The target was a DUF1876 domain-containing protein.

Target sequence: MREWTVRVSIYESGDDTHAQAVLLGDSPQHLKAEGDSHRAPDDPVVPEIGDEVAAGRALRHLAERLLVTADDDIAAVTGEDAHVRRS

Starting antibody Fv, numbered sequentially along each chain: VH: QVQLVQSGAEVKKPGASVKVSCKASGYIFDFIDINWVRQAPGQGLEWMGWIIIQDGETNYAQKVQGRVTMTADTSTSTAYMDLRSLRSDDTAVYYCARESYTDDGVSIGGMAVWGQGTTVTVSS VL: DIVMTQTPLSLSVTPGQPASISCKSSQSLRNEFRITALYWYLQKPGQPPQLLIYEASNRLSGVPDRFSGSGSGTDFTLKISRVEAEDVGIYYCMQERQDPFTFGQGTKVEIK

Predicted starting complex, target first:
């Protein structure tokens, strides 16, 4: 069994929420992604929504990075273009 | 705009210490590690170490181990590099640097944003 | 430590001609996430280094497309398809696969 750990950090400032997702590894270069959200003036003041959106975007960017890496590895092995399904 | 602004030039005698500051702006300071790199006159680039801002963890190059301390003050978004027991071969330009993100929000590693450099001259 | 070896150390190029710089690492730069932690910098006179290529082959936003990086494992190349006067300076490869981060010796590119 192989286990990966992702740490998500959330920072709120005014109407903005910022999140960072870090895929922890053994090398000093961890795989990192960030996501942001901004509360529009007419939106409800519910901090959890900003947290969910920012964190979700950070995690999505991280996941998309892994899928791009998988596409490249498959192409190198097969000698053909590859596309890993993103669902 | 993402910026790293360093303190001004220093002239020191052998045996003294120097503390270089690196003030960050335009991003969340806690999220991104700071590297320190130096360059002696006419020489190549030499990595000195990094600091993980979030928890203060550091790792130093062997050549400066025991003489360097890297710190950060998150309340002022400022990183510091303190080099003690200065020798003439510590004369160099000292840089702080950090990685950047793509438009898609993914880190690229490396050192995409550099401070302007701080010249430290150690003369006997 | 990972040793980074650049060749040539100096390169004199006629404007508009191609240039190629080799960087070899003493061990593989591919990390556990299958990312190749190899970076190329240009340092123009009197300036801090500027990042050109990240993760071996990706141009940083704003870097002209005449710059390209290639290679994997231990053998890497930076190519400039048509050298311009503004490309003068010292080029460095650098690895972040493991501590300590290490640079190549630098390749000085000049116009002749």
């Amino acid at each position: 069994m192989r286990e990966w750990t992702v740490r998500v950090s959330i920072y709120e400032s005014g109407d903005d929420t910022h999140a960072q997702a870090v895929l922890l590894g053994d090398s000093p270069q961890h795989l990192k992604a960030e996501g942001d959200s901004h509360r529009a003036p007419d939106d409800p003041v519910v901090p959890e929504i900003g947290d969910e959106v920012a964190a979700g975007r950070a995690l999505r960017h991280l996941a998309e990075r892994l899928l791009v890496t998988a596409d490249d590895d498959i192409a190198a092995v097969t000698g053909e273009d590859a596309h890993v399904r993103r669902s | 705009q993402v910026q790293l602004v360093q303190s001004g030039a220093e002239v020191k005698k052998p045996g003294a210490s120097v503390k270089v500051s690196c003030k960050a702006s335009g991003y969340i300071f806690d999220f991104i590690d700071i590297n320190w790199v130096r360059q002696a006159p006419g020489q190549g680039l030499e990595w000195m170490g990094w600091i993980i801002i979030q928890d203060g963890e550091t790792n130093y190059a062997q050549k400066v181990q025991g003489r360097v301390t890297m710190t950060a003050d998150t309340s002022t978004s400022t990183a510091y590099m303190d080099l003690r027991s200065l020798r003439s071969d510590d004369t160099a330009v000292y840089y702080c640097a950090r990685e950047s993100y793509t438009d898609d929000g993914v880190s690229i590693g490396g050192m995409a944003v550099w401070g302007q450099g701080t010249t430290v001259t150690v003369s006997s | 430590d990972i040793v980074m070896t650049q060749t040539p150390l100096s390169l004199s190029v006629t404007p508009g001609q191609p240039a190629s710089i080799s960087c070899k690492s003493s061990q593989s730069l591919r990390n556990e996430f299958r990312i190749t932690a190899l970076y190329w910098y240009l340092q123009k006179p009197g300036q801090p280094p500027q990042l050109l290529i990240y993760e071996a082959s990706n141009r940083l936003s704003g870097v002209p497309d005449r710059f390209s990086g290639s290679g994997s494992g231990t053998d890497f190349t930076l190519k400039i398809s048509r050298v311009e006067a503004e490309d003068v300076g010292i080029y460095y490869c650098m690895q972040e696969r493991q501590d300590p981060f290490t640079f190549g010796q630098g390749t000085k590119v000049e116009i002749k």

All structures were modelled, and every statement about binding is a prediction drawn from them, not a measurement.

## Step 1: light-chain Phe33

The first replacement was light-chain phenylalanine 33 to aspartate, in CDR-L1, where the ring lay against target Trp4, Leu23, Gly25 and Leu31. It was predicted to be damaging, and the starting design remained the incumbent. The variant could not be placed reliably on the target, probably because a small, charged side chain suited this hydrophobic patch poorly.

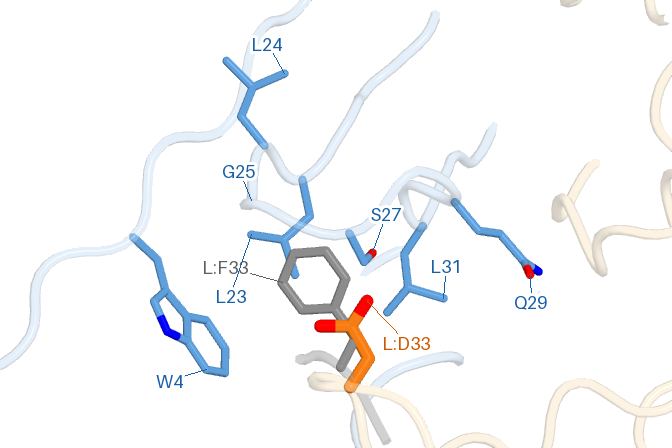
Light-chain phenylalanine 33 (gray) to aspartate (orange), with target residues in blue, including Trp4, Leu23, Gly25 and Leu31. Throughout, dashed lines are the polar contacts of just the one model drawn; the text follows the consensus of the predictions, so the two can differ.

## Step 2: heavy-chain Ser107

Heavy-chain serine 107, in CDR-H3, was changed to aspartate. The serine rested against target Lys32 and hydrogen-bonded to its backbone through both main chain and hydroxyl. This replacement was predicted to be damaging and was dropped. No dependable binding mode emerged. Despite the nearby lysine, a carboxylate was probably a poor substitute for a small hydroxyl that can donate a hydrogen bond.

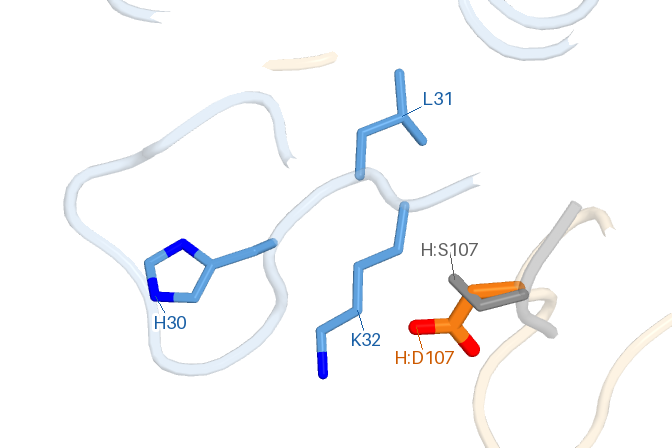
Heavy-chain serine 107 to aspartate, beside target His30, Leu31 and Lys32.

## Step 3: light-chain Glu96

In CDR-L3, light-chain glutamate 96 to alanine shortened a residue that only grazed target Pro28 and Gln29. Predicted to be advantageous, it entered the incumbent.

Alanine made equally little contact, but its surroundings shifted. Target Gln29 exchanged a hydrogen bond with light-chain Tyr39 for one with the backbone of heavy-chain Gly110. Light-chain Phe33 and Ile35 gained packing against target Leu24 and Leu31, respectively, while heavy-chain Asp33 lost its salt bridge to target Lys32. Removing a larger, charged group may have let the target loop settle more closely.

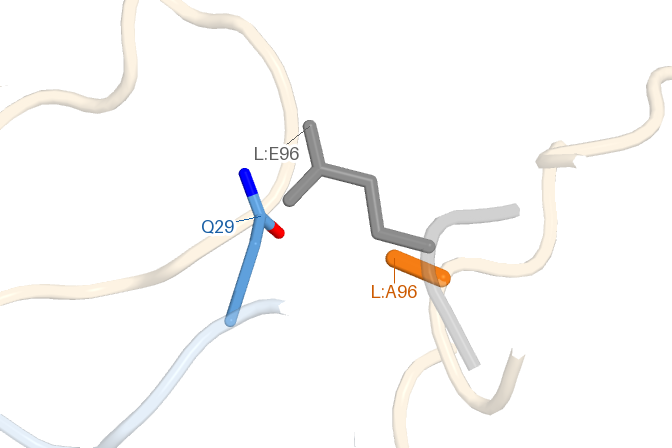
Light-chain glutamate 96 to alanine, near target Gln29.

## Step 4: heavy-chain Val106

Heavy-chain valine 106 to leucine lengthened a CDR-H3 side chain that sat against His61 and Arg65 on the target helix. The change was predicted to be damaging, so valine stayed. Leucine kept both contacts and reached target Ala33. Several contacts appeared elsewhere, although light-chain Arg97 lost a hydrogen bond to target Ser27. These shifts did not clearly explain the outcome; the compact valine may simply have fitted better.

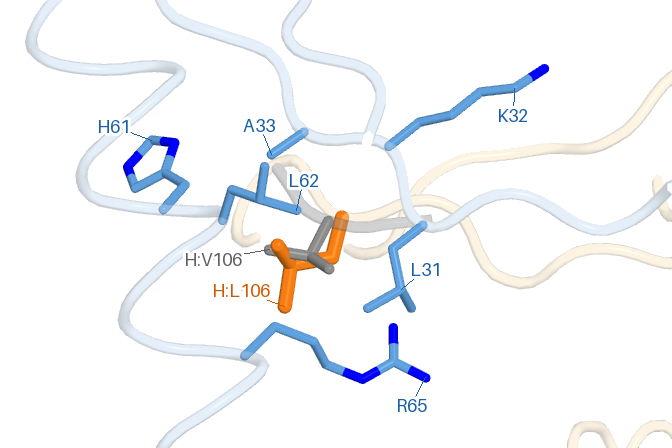
Heavy-chain valine 106 to leucine, among target residues including Ala33, His61 and Arg65.

## Step 5: heavy-chain Asp104

Heavy-chain aspartate 104, whose backbone in CDR-H3 hydrogen-bonded to target His61, was changed to serine. The replacement was predicted to be tolerated, with no real gain, and was not adopted. The bond persisted, as might be expected of a contact that did not use the side chain.

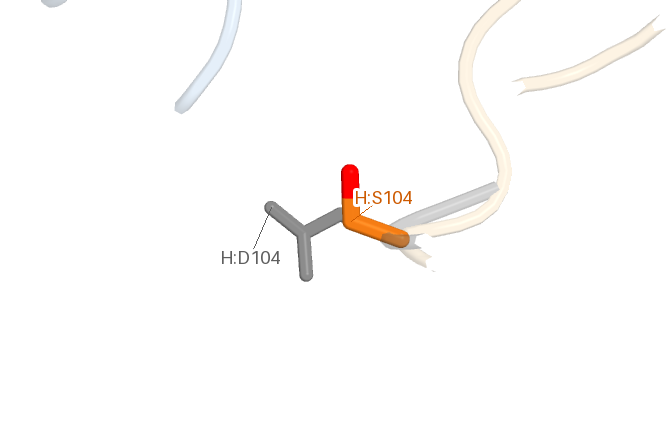
Heavy-chain aspartate 104 to serine, with no target residue near enough to be drawn.

## Step 6: light-chain Arg97

Light-chain arginine 97 to phenylalanine altered a CDR-L3 residue that formed a salt bridge with target Asp26 and a hydrogen bond with target Ser27. The incumbent stood, as this was predicted to be damaging. The ring only brushed target Ser27 and Pro28. It could supply neither polar interaction, and gains elsewhere, including a bond from light-chain Tyr39 to target Gln29, apparently did not compensate.

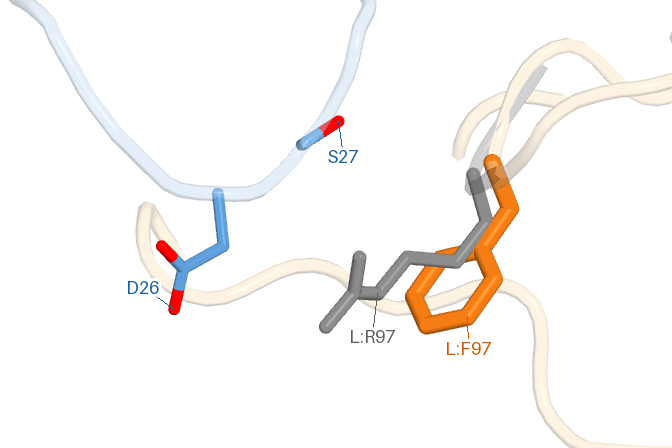
Light-chain arginine 97 to phenylalanine, beside target Asp26 and Ser27.

## Step 7: light-chain Asn31

Light-chain asparagine 31, in marginal contact with target Ser27 from CDR-L1, was changed to leucine. This was predicted to be damaging and was set aside. Leucine packed against that serine, but light-chain Phe33 lost contact with target Leu24 and Gly25, as did light-chain Ile35 with target Leu31. The nonpolar side chain may have pushed its neighbours away from the hydrophobic patch.

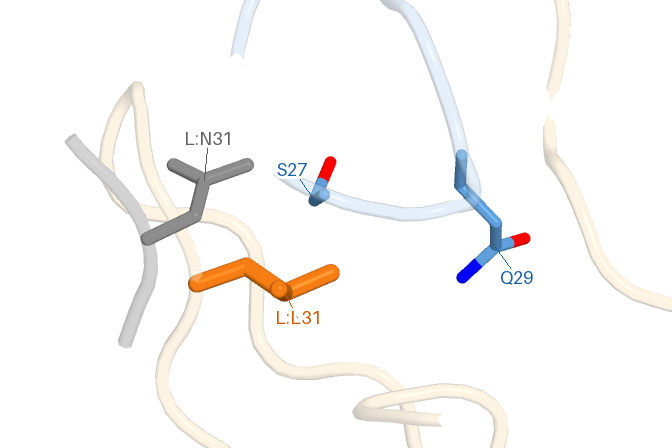
Light-chain asparagine 31 to leucine, near target Ser27 and Gln29.

## Step 8: heavy-chain Ser100

Heavy-chain serine 100 to aspartate placed a charge at a CDR-H3 position with no persistent target contact. It was predicted to be advantageous and joined light-chain Ala96 in the incumbent.

Aspartate made no lasting contact either. Heavy-chain Asp33 regained its salt bridge to target Lys32, and light-chain Phe33 gained packing against target Leu31. Both had also appeared in step 4, so they did not explain the result alone. An effect on loop shape or longer-range electrostatics was possible.

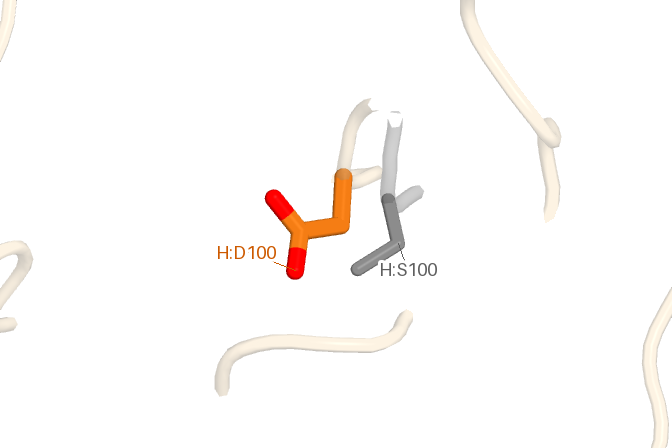
Heavy-chain serine 100 to aspartate, with no target residue within drawing range.

## Step 9: light-chain Glu32

Light-chain glutamate 32, in CDR-L1, was changed to histidine. The glutamate lay against target Gly25 and Asp26 and hydrogen-bonded to the latter's backbone, bringing two negative charges close together. The replacement was predicted to be severely damaging and was discarded. Modelling gave no reliable placement for the variant. The glutamate's fit and hydrogen bond may have mattered more than any charge repulsion.

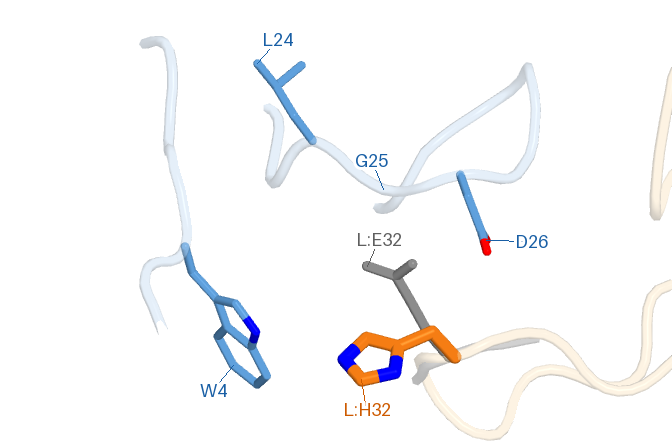
Light-chain glutamate 32 to histidine, overlaid on the earlier design's pose, with target Trp4, Leu24, Gly25 and Asp26.

## Step 10: light-chain Leu60

Light-chain leucine 60 to phenylalanine changed a CDR-L2 residue that had no regular contact with the target. It was predicted to be tolerated but neutral, leaving the incumbent unchanged. Phenylalanine did not engage the target either, which probably accounted for the lack of effect.

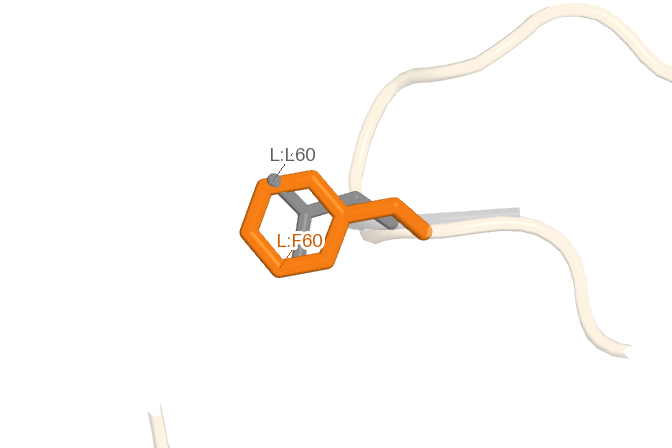
Light-chain leucine 60 to phenylalanine, with no target residue close enough to appear.

## Step 11: light-chain Glu32

Light-chain glutamate 32 to proline revisited the residue that packed against target Gly25 and Asp26 and bonded to the latter's backbone. Proline was predicted to be strongly damaging, and glutamate was retained. The position lost sustained contact with the target, light-chain Phe33 left target Gly25, and light-chain Arg97 lost its hydrogen bonds to target Ser27. Proline may have distorted the loop, but the similar outcome with histidine pointed to loss of the glutamate as a shared cause.

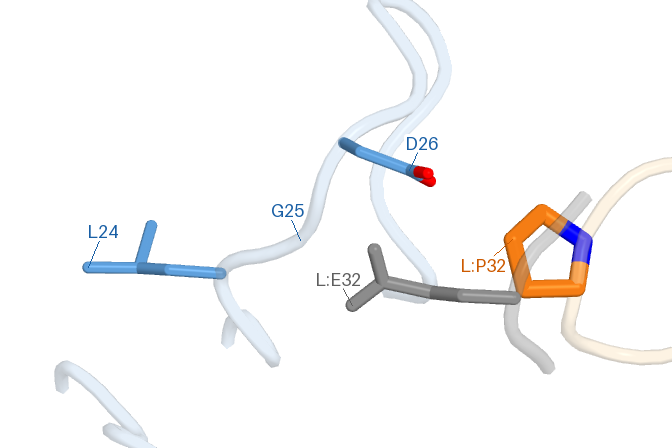
Light-chain glutamate 32 to proline, beside target Leu24, Gly25 and Asp26.

## Step 12: light-chain Phe101

Light-chain phenylalanine 101 to tyrosine added a hydroxyl to a CDR-L3 ring resting on target Pro28 and Gln29. The addition was predicted to be damaging and was not kept. Tyrosine only skimmed those residues, and hydrogen bonds were lost between heavy-chain Ser107 and target Lys32 and between light-chain Arg97 and target Ser27. The site probably lacked room or a partner for the hydroxyl.

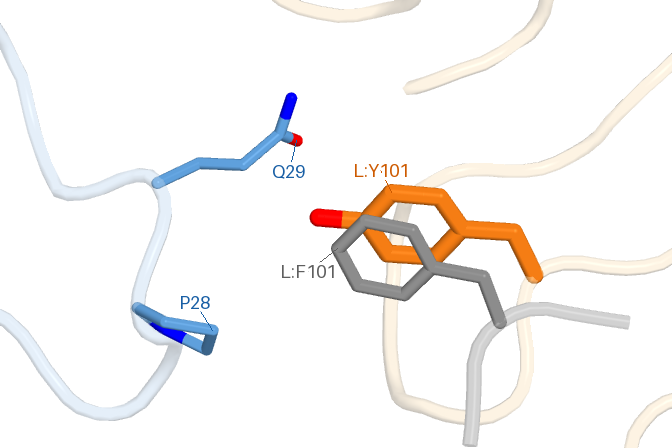
Light-chain phenylalanine 101 to tyrosine, with target Pro28 and Gln29.

## Step 13: light-chain Ala96

Light-chain alanine 96 to glutamate restored the starting residue, now alongside heavy-chain Asp100. The alanine had only faint contact with target Ser27, Pro28 and Gln29. The reversal was predicted to be highly damaging, so alanine remained.

Glutamate again scarcely met the target. Target Gln29 switched from heavy-chain Gly110 back to light-chain Tyr39, and target Ser27 bonded to light-chain Glu32 instead of Arg97. This supported the inference from step 3 that the position acted indirectly, through the seating of the target loop.

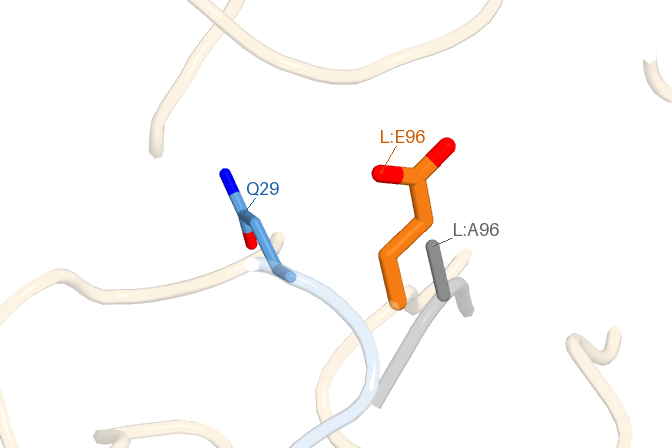
Light-chain alanine 96 to glutamate, near target Gln29.

## Step 14: heavy-chain Gly110

Heavy-chain glycine 110 to serine introduced a side chain where the CDR-H3 backbone hydrogen-bonded to target Gln29. Predicted to be severely damaging, it was rejected. The bond gave way to a glancing contact, and heavy-chain Ser107 and light-chain Arg97 also lost hydrogen bonding to the target. Close approach here probably depended on glycine's small size or backbone freedom.

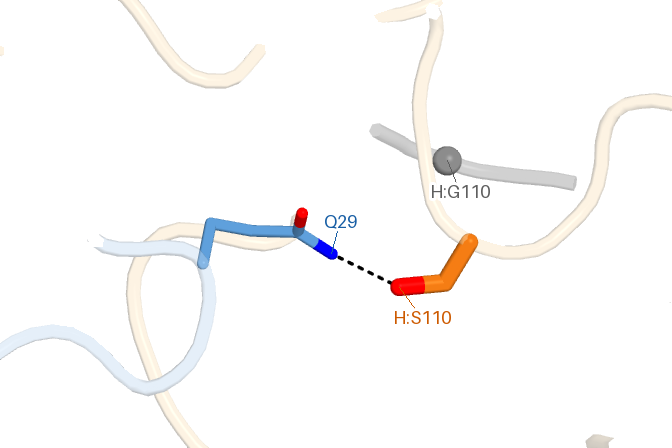
Heavy-chain glycine 110 to serine near target Gln29, with the earlier binder overlaid on the new pose.

## Step 15: light-chain Asp99

Light-chain aspartate 99, which lay against target Pro28 from CDR-L3, was changed to leucine. The replacement was predicted to be advantageous and was carried forward.

Leucine kept that contact, and its nonpolar surface probably matched the proline ring better than a carboxylate had. Heavy-chain Trp50 gained packing against target Gln29, while new hydrogen bonds linked light-chain Asn31 to target Ser27 and the light-chain Glu32 backbone to target Asp26. Bonds from heavy-chain Asp104 to target His61 and from the light-chain Arg97 side chain to target Ser27 were lost.

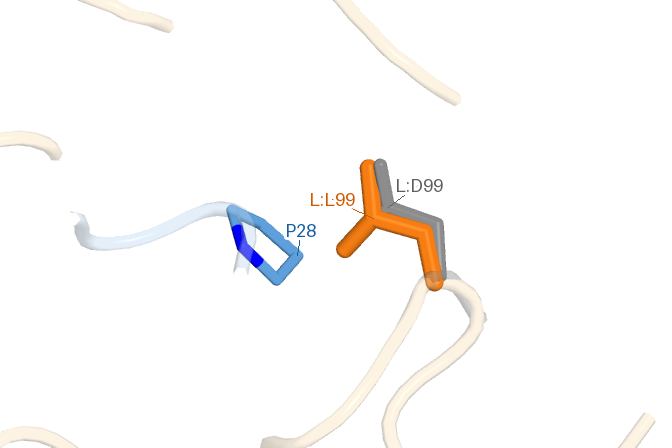
Light-chain aspartate 99 to leucine, beside target Pro28.

## Step 16: heavy-chain Gly105

Heavy-chain glycine 105 to asparagine changed a CDR-H3 residue paired with target Glu34 through a main-chain hydrogen bond. It was predicted to be tolerated without benefit, and the incumbent held. Asparagine preserved the bond and reached target His61, and heavy-chain Tyr101 bonded to target Glu34. Lost contacts between heavy-chain Phe31 and target Ser9, and between light-chain Arg97 and target Ser27, may have offset these gains.

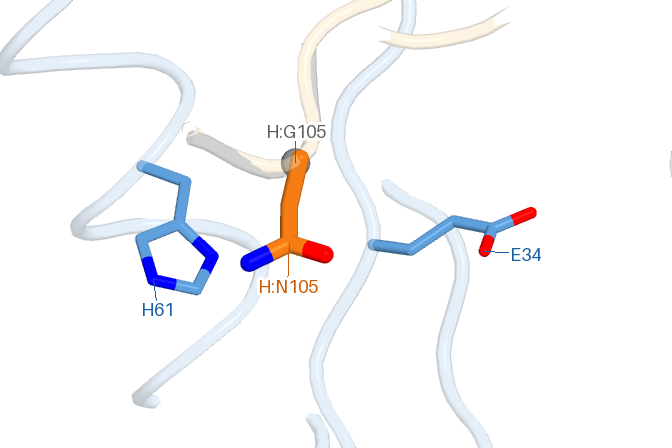
Heavy-chain glycine 105 to asparagine, with target Glu34 and His61.

## Final design

The best design carried three replacements: light-chain glutamate 96 to alanine, heavy-chain serine 100 to aspartate and light-chain aspartate 99 to leucine. Together they were predicted to be highly advantageous relative to the start, and the interface was modelled with confidence.

Final sequence: VH: QVQLVQSGAEVKKPGASVKVSCKASGYIFDFIDINWVRQAPGQGLEWMGWIIIQDGETNYAQKVQGRVTMTADTSTSTAYMDLRSLRSDDTAVYYCAREDYTDDGVSIGGMAVWGQGTTVTVSS VL: DIVMTQTPLSLSVTPGQPASISCKSSQSLRNEFRITALYWYLQKPGQPPQLLIYEASNRLSGVPDRFSGSGSGTDFTLKISRVEAEDVGIYYCMQARQLPFTFGQGTKVEIK

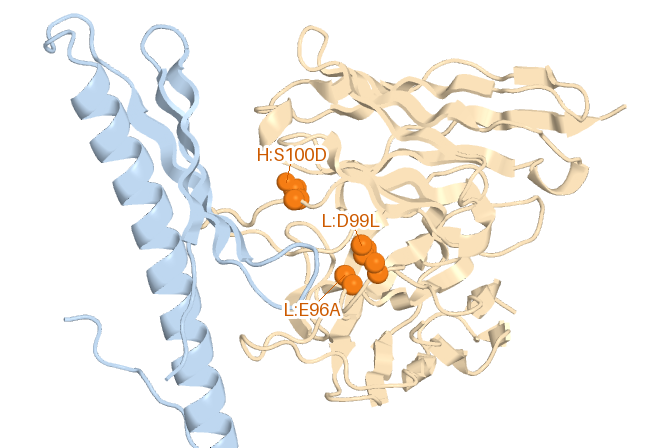
The whole final complex, with the target pale blue, the binder pale orange and side chains that differ from the start as orange spheres.

## What the predictions favored

Along the target loop from Leu24 to His30, the predictions favored a mix of nonpolar and polar light-chain residues. Aromatic Phe33 covered the adjoining hydrophobic patch, and nonpolar Leu99 and Phe101 met target Pro28. Light-chain Asn31, Glu32 and Arg97 supplied polar contacts to target Asp26 and Ser27. Near target Gln29, small residues were preferred: light-chain Ala96 and heavy-chain Gly110.

In the heavy chain, the predictions favored the Ser107 hydroxyl at the backbone of target Lys32, compact Val106 against the helix and, for unclear reasons, Asp100. Heavy-chain positions 104 and 105, which had contacted the target through their backbones, each accepted the one replacement tried. Other contacts in the final model went untested, including aromatic heavy-chain Phe31 and Tyr101 on the target strands and salt bridges to target Lys32, Arg65 and Asp73.

The predictions argued against aspartate on the hydrophobic patch or at heavy-chain 107, against removing the target loop's polar partners, and against added bulk near target Gln29 or at heavy-chain 106, even where a larger side chain made new contacts.